# Fitting a nanobody to a phage tail terminator

How should a binder cover a surface where nonpolar side chains lie among charges and exposed backbone? Burying the first is usually favorable, but polar groups that lose their water need new partners. This site on the tail terminator of an unclassified Caudoviricetes phage poses that problem.

Target sequence: MIEGFFRERLEVAFPQLKWSENNYVEQDHTGTIYKEAGGTPDIYETGLQFPYYMVFIRSSDFDLAQRAAEGSVEIFHRMKEEEYTNYNGDTYEIIFIEATADATRIGRDESLMEWSSNFKVTLRRKNT

Starting nanobody: EVQLVESGGGLVQAGGSLRLSCVASGIRLSKRITAWYRQPPGNERDWVATIVGQVTYFADSVKGRFTVSRDNAKNTLYLQMNSLEPEDTATYYCWDGKSMIWGQGTLVTVSS

Predicted structure:
Amino acid sequence: MIEGFFRERLEVAFPQLKWSENNYVEQDHTGTIYKEAGGTPDIYETGLQFPYYMVFIRSSDFDLAQRAAEGSVEIFHRMKEEEYTNYNGDTYEIIFIEATADATRIGRDESLMEWSSNFKVTLRRKNT
Amino acid sequence: EVQLVESGGGLVQAGGSLRLSCVASGIRLSKRITAWYRQPPGNERDWVATIVGQVTYFADSVKGRFTVSRDNAKNTLYLQMNSLEPEDTATYYCWDGKSMIWGQGTLVTVSS
Repeated sequence: MIEGFFRERLEVAFPQLKWSENNYVEQDHTGTIYKEAGGTPDIYETGLQFPYYMVFIRSSDFDLAQRAAEGSVEIFHRMKEEEYTNYNGDTYEIIFIEATADATRIGRDESLMEWSSNFKVTLRRKNT
Repeated sequence: EVQLVESGGGLVQAGGSLRLSCVASGIRLSKRITAWYRQPPGNERDWVATIVGQVTYFADSVKGRFTVSRDNAKNTLYLQMNSLEPEDTATYYCWDGKSMIWGQGTLVTVSS
């Protein structure tokens, strides 16, 4: 859907992390964009969708893990009125993005610190 | 519309110092994630620094030699480059994380 919209910006901001979409990566210094389960289907036939996304970070550089998660909130929280065309040519109107909480420390997996930030997106597909 | 304008590039001898400026319009830099990149002649853009709030991350090649500061009143981000080496020769760009806008770049040439 719009995972690439998140990844494209985060790759430039935090290139020391290896970024992926919807694919768990066990390696050090990684960031992954997940489309979360949940979000409500459009019950009013307006074409609006409310998907949830997570930015998930693993790094042995504990400060980097925290700062990348916090940085993703700074980039995307209250972002409005964007347009995104994904790899398949699907175009979305991104009406707004909101962080559902502050960046969250998930915990430690051996030597790796794990952080997340979570977003609710209001969007409409334009090219159906 | 968001615009970023870099300045302060020029010719400097190895071991010298230079301060670059990135002046923003259409946004407030104090609330943004920003980055510095550089493009050596004939090469791809290389990451230099990312600025998150009060914290800056640097590429290993410039760590300890480069610092960043911000003048919020002038809406300007500065890159202070010390102990310059010929391999620092590049066009330097600033970037805004929300708009994905790049500046036009400012050329830094370090002679040996």

All structures and binding effects here, however plausible, are computed rather than measured. Numbering is sequential along each chain and follows no antibody scheme. Each variant is made from, and compared with, the best design so far, called the template.

## Tyr57 to Ser, Gly97 to Arg

What follows when CDR2 loses a ring and CDR3 gains a charge?

Result: The variant ranks far worse. Binder Tyr57 had hydrogen-bonded to the backbone of target Asp63 and rested against Leu64 and Arg67. Serine may forfeit that support, or the arginine may crowd target Arg9, but without a reliable modelled complex both ideas are conjecture.

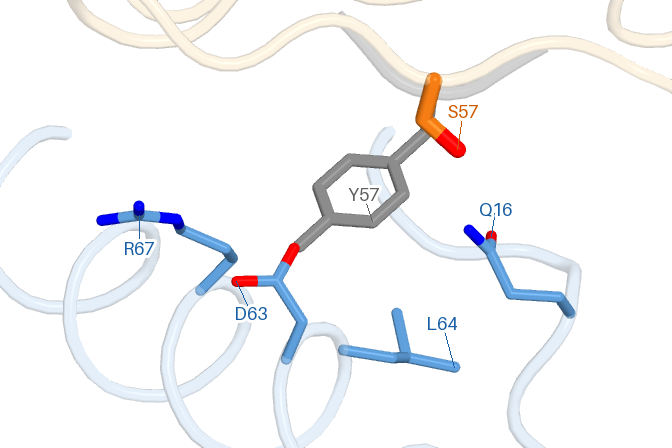
Tyr57 to Ser, laid onto the earlier pose, with the old side chain gray, the new orange, and target Gln16, Asp63, Leu64 and Arg67 blue. Here and below, any dashes link polar atoms that lie close in one sampled model; the text goes by what most predictions agree on, which may be fewer bonds.

## Val55 to Arg, Met100 to Trp

How do larger side chains fare at these positions?

Result: Together they are expected to hurt greatly. Binder Val55 had grazed target Arg67, while Met100 lay against target Glu8 and Arg9. Repulsion and crowding are possible causes, though the variant cannot be placed with confidence.

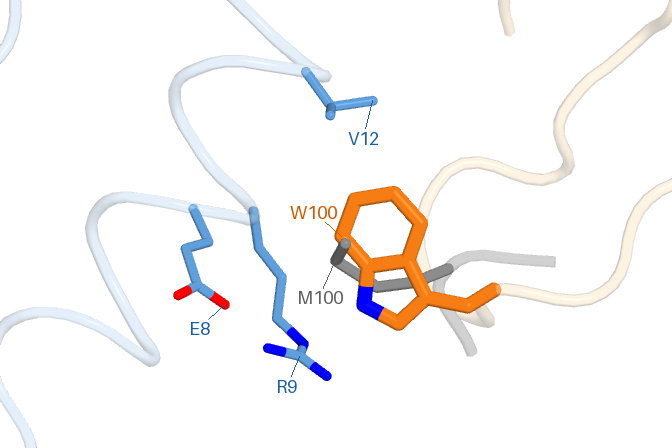
Met100 to Trp beside target Glu8, Arg9 and Val12.

## Thr50 to Val, Met100 to Ile

What do two branched hydrocarbons do?

Result: The design ranks much worse, and its position on the target is uncertain. Valine lacks the hydroxyl of binder Thr50, which probably supplies the hydrogen bond to target Ala13's backbone. Reshaping binder residue 100 beside target Arg9 could also contribute.

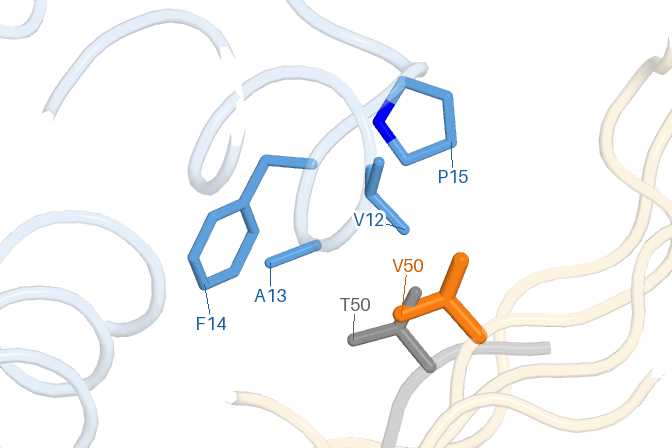
Thr50 to Val near target Val12, Ala13, Phe14 and Pro15.

## Val52 to Phe

Does an aromatic ring suit this CDR2 position?

Result: The modelled interface improves, and Phe52 enters the template. Valine touched target Phe14, whereas the ring lies along the target helix at Glu70, Gly71 and Glu74. Glycine's missing side chain probably leaves room for it. The gain comes despite lost contacts, including those of binder Lys98 with target Arg9 and Met79.

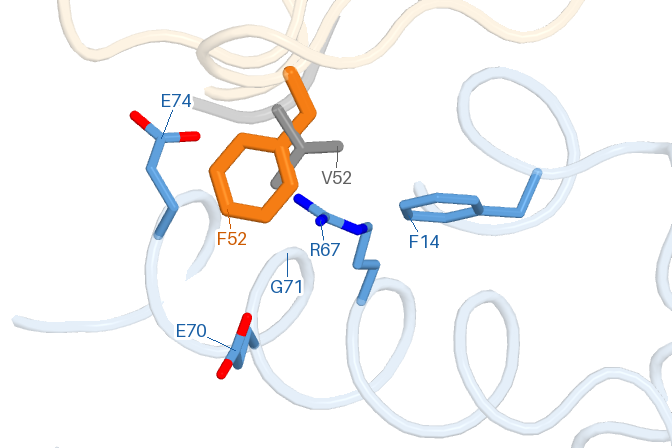
Val52 to Phe with target Phe14, Glu70, Gly71 and Glu74.

## Tyr57 to Asp

What happens when a short acid replaces tyrosine?

Result: This substitution is expected to help and is kept. In the template, binder Tyr57 only leaned on target Leu64. Aspartate forms a salt bridge with target Arg67 and a hydrogen bond to Gln16, apparently making better use of these polar neighbors.

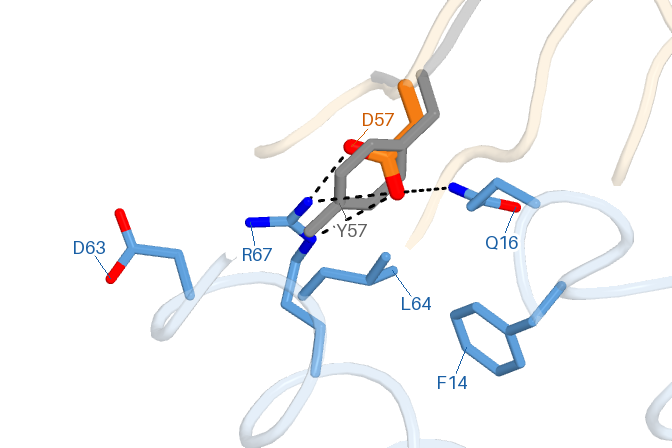
Tyr57 to Asp among target Gln16, Leu64 and Arg67.

## Lys98 to Asp

What does reversing a CDR3 charge do?

Result: The modelled interface deteriorates sharply. Binder Lys98 lay across target Ile75 and hydrogen-bonded to the backbone of His77. Aspartate does neither and sits near target Glu82, a likely source of repulsion. New target contacts from binder Arg32 evidently do not compensate.

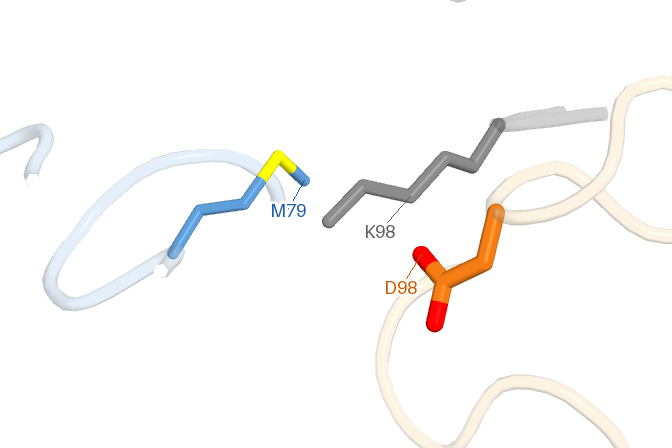
Lys98 to Asp near target Met79, with the old binder laid onto the new pose.

## Lys98 to Phe

Is a nonpolar ring a match for this site?

Result: It ranks far worse. Phenylalanine contacts target Ile75 and Met79, but its side chain cannot donate a hydrogen bond to His77's backbone. Nonpolar contact alone seems insufficient here.

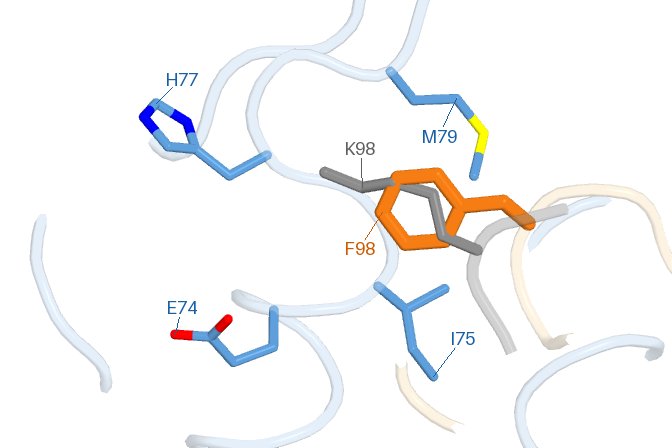
Lys98 to Phe beside target Ile75, His77 and Met79.

## Lys98 to Arg

Does the form of the positive charge matter?

Result: The ranking is essentially unchanged, so lysine stays. Arginine still touches target Ile75 and hydrogen-bonds to the backbones of Glu74, Ile75, His77 and Arg78. A helix ends here, and its exposed carbonyls plausibly suit either cation. The extra bonds bring no clear predicted gain.

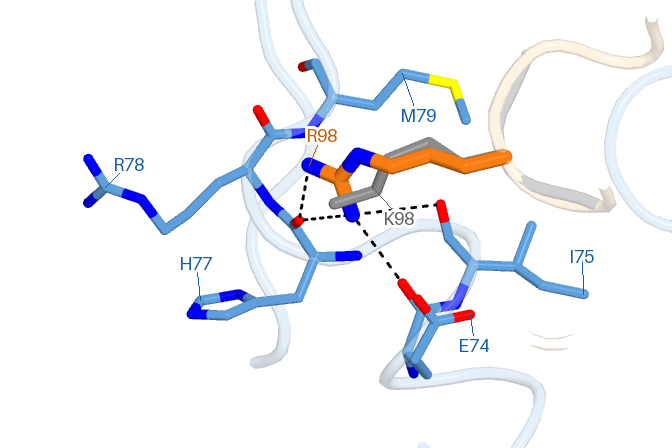
Lys98 to Arg with target Glu74, Ile75, His77 and Arg78.

## Lys31 to Arg, Phe52 to Asp, Val55 to Gly

What comes of smaller CDR2 side chains and a different CDR1 cation?

Result: The combination is expected to hurt. Binder Asp52 forms a salt bridge with target Arg67, and Gly55's backbone bonds to the same residue, while Arg31 finds no lasting partner. The lost ring on the helix, and binder Lys98's lost bond to target His77, may outweigh these gains.

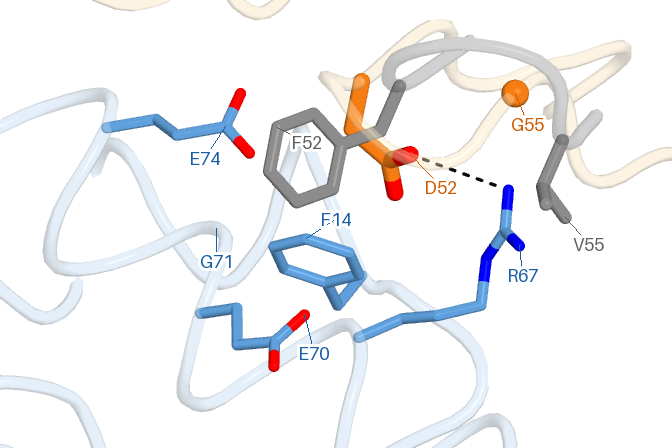
Phe52 to Asp and Val55 to Gly near target Arg67, Glu70, Gly71 and Glu74.

## Val55 to Ser, Asp57 to Trp, Lys98 to Arg

How do a hydroxyl, an indole and a guanidinium perform together?

Result: The variant ranks better and becomes the template. Binder Trp57 trades aspartate's polar interactions for broad contact with target Phe14, Asp63, Leu64 and Arg67. Ser55 hydrogen-bonds to target Asp63 and Arg67, Arg98 engages the helix end, and binder Arg32 gains a salt bridge with target Glu74. Since Arg98 alone was neutral, the CDR2 pair probably contributes, though neither member is isolated.

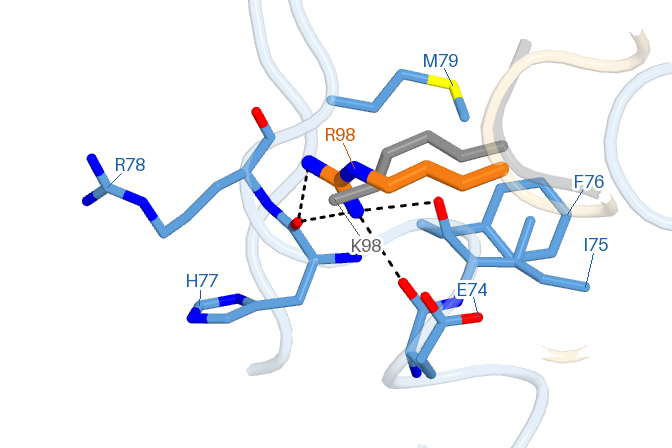
Lys98 to Arg alongside target residues Glu74 through Met79.

## Thr50 to Ile, Phe52 to Asn

What if polarity moves from position 50 to position 52?

Result: The modelled interface deteriorates greatly. Binder Ile50 touches target Ala13 and Pro15 but loses threonine's hydrogen bond. Asn52 bonds to target Arg67's backbone but gives up the ring's coverage of the helix. Either loss could matter.

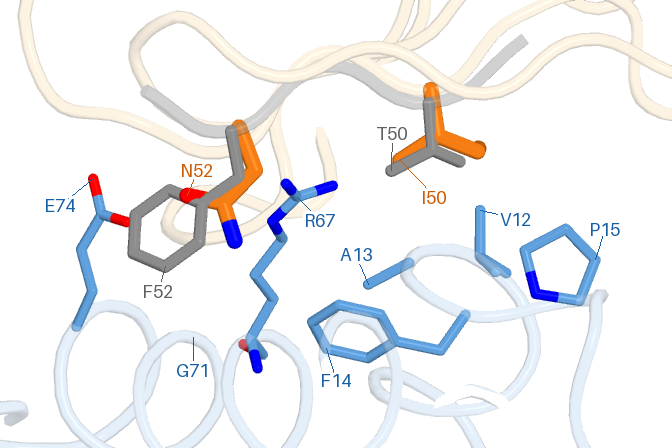
Phe52 to Asn and Thr50 to Ile with target Ala13, Pro15, Arg67 and Gly71.

## Phe58 to Tyr

Does an added hydroxyl make a difference?

Result: The variant ranks about level, and the template stands. Neither ring makes sustained contact with the target, which probably explains why.

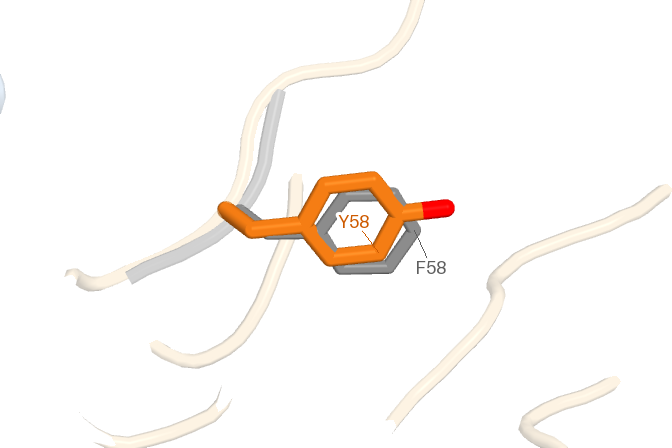
Phe58 to Tyr, with no target residue close enough to draw.

## Lys31 to Thr

What is the effect of removing a CDR1 charge?

Result: Little change is expected, and Lys31 remains. Both side chains only brush target Glu74, suggesting that this charge contributes little.

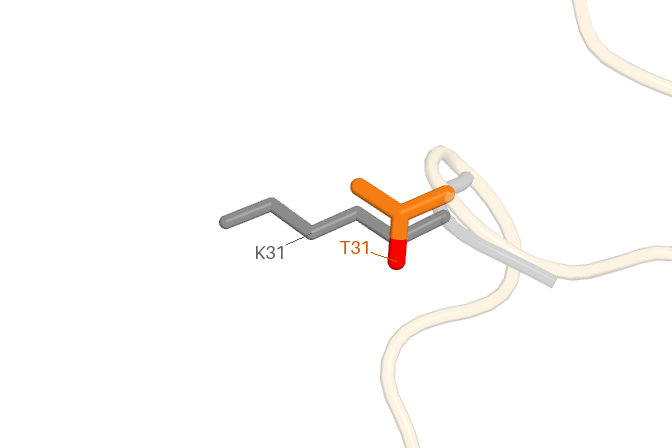
Lys31 to Thr, with no target residue within drawing range.

## Phe52 to Trp, Arg98 to Val

How does a larger ring combine with a shorter CDR3 side chain?

Result: This pair ranks far worse. Binder Trp52 retains the helix contacts, but Val98 loses arginine's bonds to the target backbone, and binder Arg32's salt bridge with target Glu74 disappears. The earlier results at position 98 make valine the likelier cause, without clearing tryptophan.

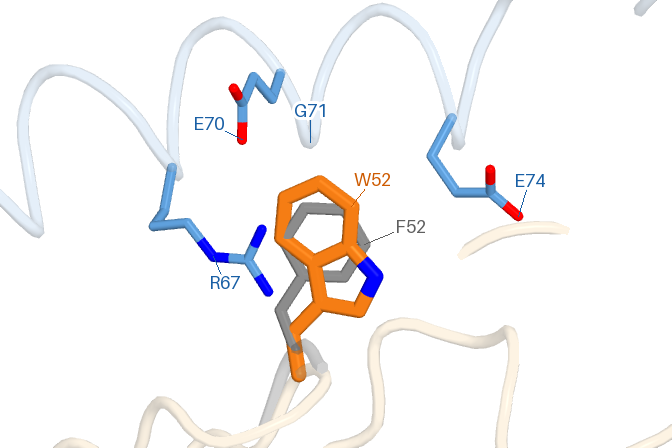
Phe52 to Trp with target Arg67, Glu70, Gly71 and Glu74.

## Ile33 to Val, Met100 to Asn

What follows from trimming one hydrophobic residue and making another polar?

Result: The modelled interface improves, and both substitutions join the template. Their own contacts do not explain it: Val33 still meets target Phe14, Gly71 and Ile75, and Asn100 still meets Arg9. However, binder Trp95 regains contact with target Arg9, and the backbones of Gly97 and Arg98 now bond to it, so CDR3 may settle more snugly.

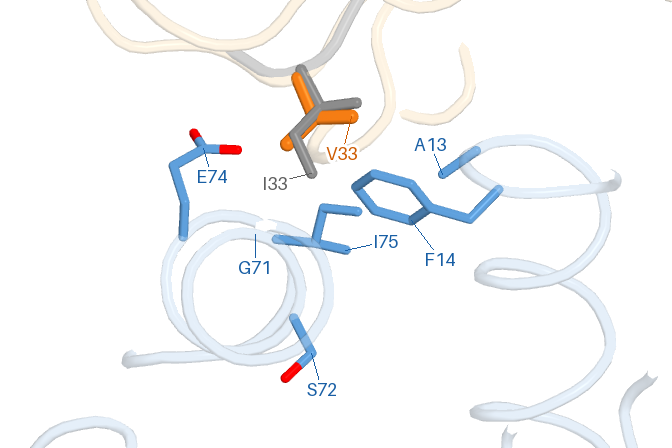
Ile33 to Val among target Phe14, Gly71, Glu74 and Ile75.

## Val33 to Gln, Arg98 to Ala

How does the interface respond to an amide at 33 and a methyl at 98?

Result: These substitutions are expected to hurt severely, and no trustworthy complex emerges. Glutamine would bring polarity to a nonpolar patch, and alanine cannot reproduce arginine's bonds at the helix end. Their effects cannot be separated.

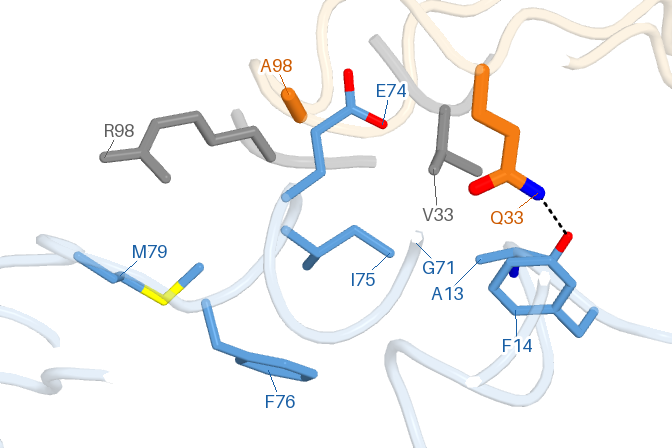
Arg98 to Ala and Val33 to Gln near target Phe14, Gly71, Glu74 and Ile75.

## The resulting design

The best design ranks far better than the start and has a confidently predicted interface. It carries Ile33 to Val, Val52 to Phe, Val55 to Ser, Tyr57 to Trp, Lys98 to Arg and Met100 to Asn.

Final sequence: EVQLVESGGGLVQAGGSLRLSCVASGIRLSKRVTAWYRQPPGNERDWVATIFGQSTWFADSVKGRFTVSRDNAKNTLYLQMNSLEPEDTATYYCWDGRSNIWGQGTLVTVSS

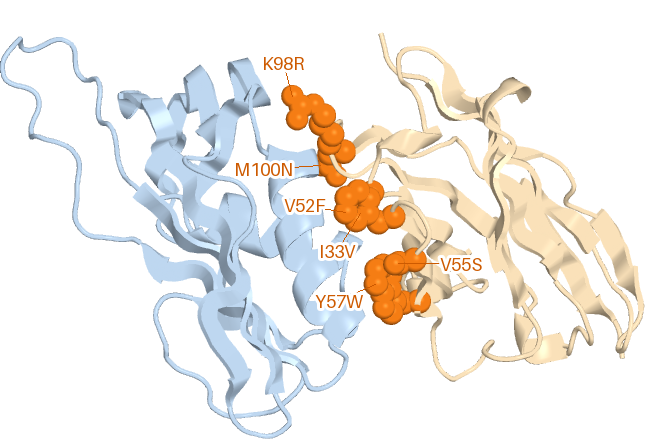
The whole final complex, with the target pale blue, the binder pale orange and side chains differing from the start as orange spheres.

## What this target wants

The predictions favor phenylalanine at binder position 52, over target Gly71, and a long cation at 98, either lysine or arginine, reaching the backbone around target His77. Position 57 has alternatives: aspartate pairs with target Arg67, while tryptophan covers Phe14 and Leu64 and ranks better when accompanied by binder Ser55 and Arg98.

The favored model also has a compact nonpolar residue at 33, introduced together with Asn100, and keeps Thr50 bonded to target Ala13. Binder Tyr37, Trp47, Trp95 and Trp102 contact the target stretch from Arg9 to Gln16, and binder Arg32 pairs with target Glu74, although none of these was varied.

The predictions argue most directly against aspartate or phenylalanine at 98. Combined substitutions also caution against small side chains there, small polar residues at 52, and losing the hydroxyl at 50.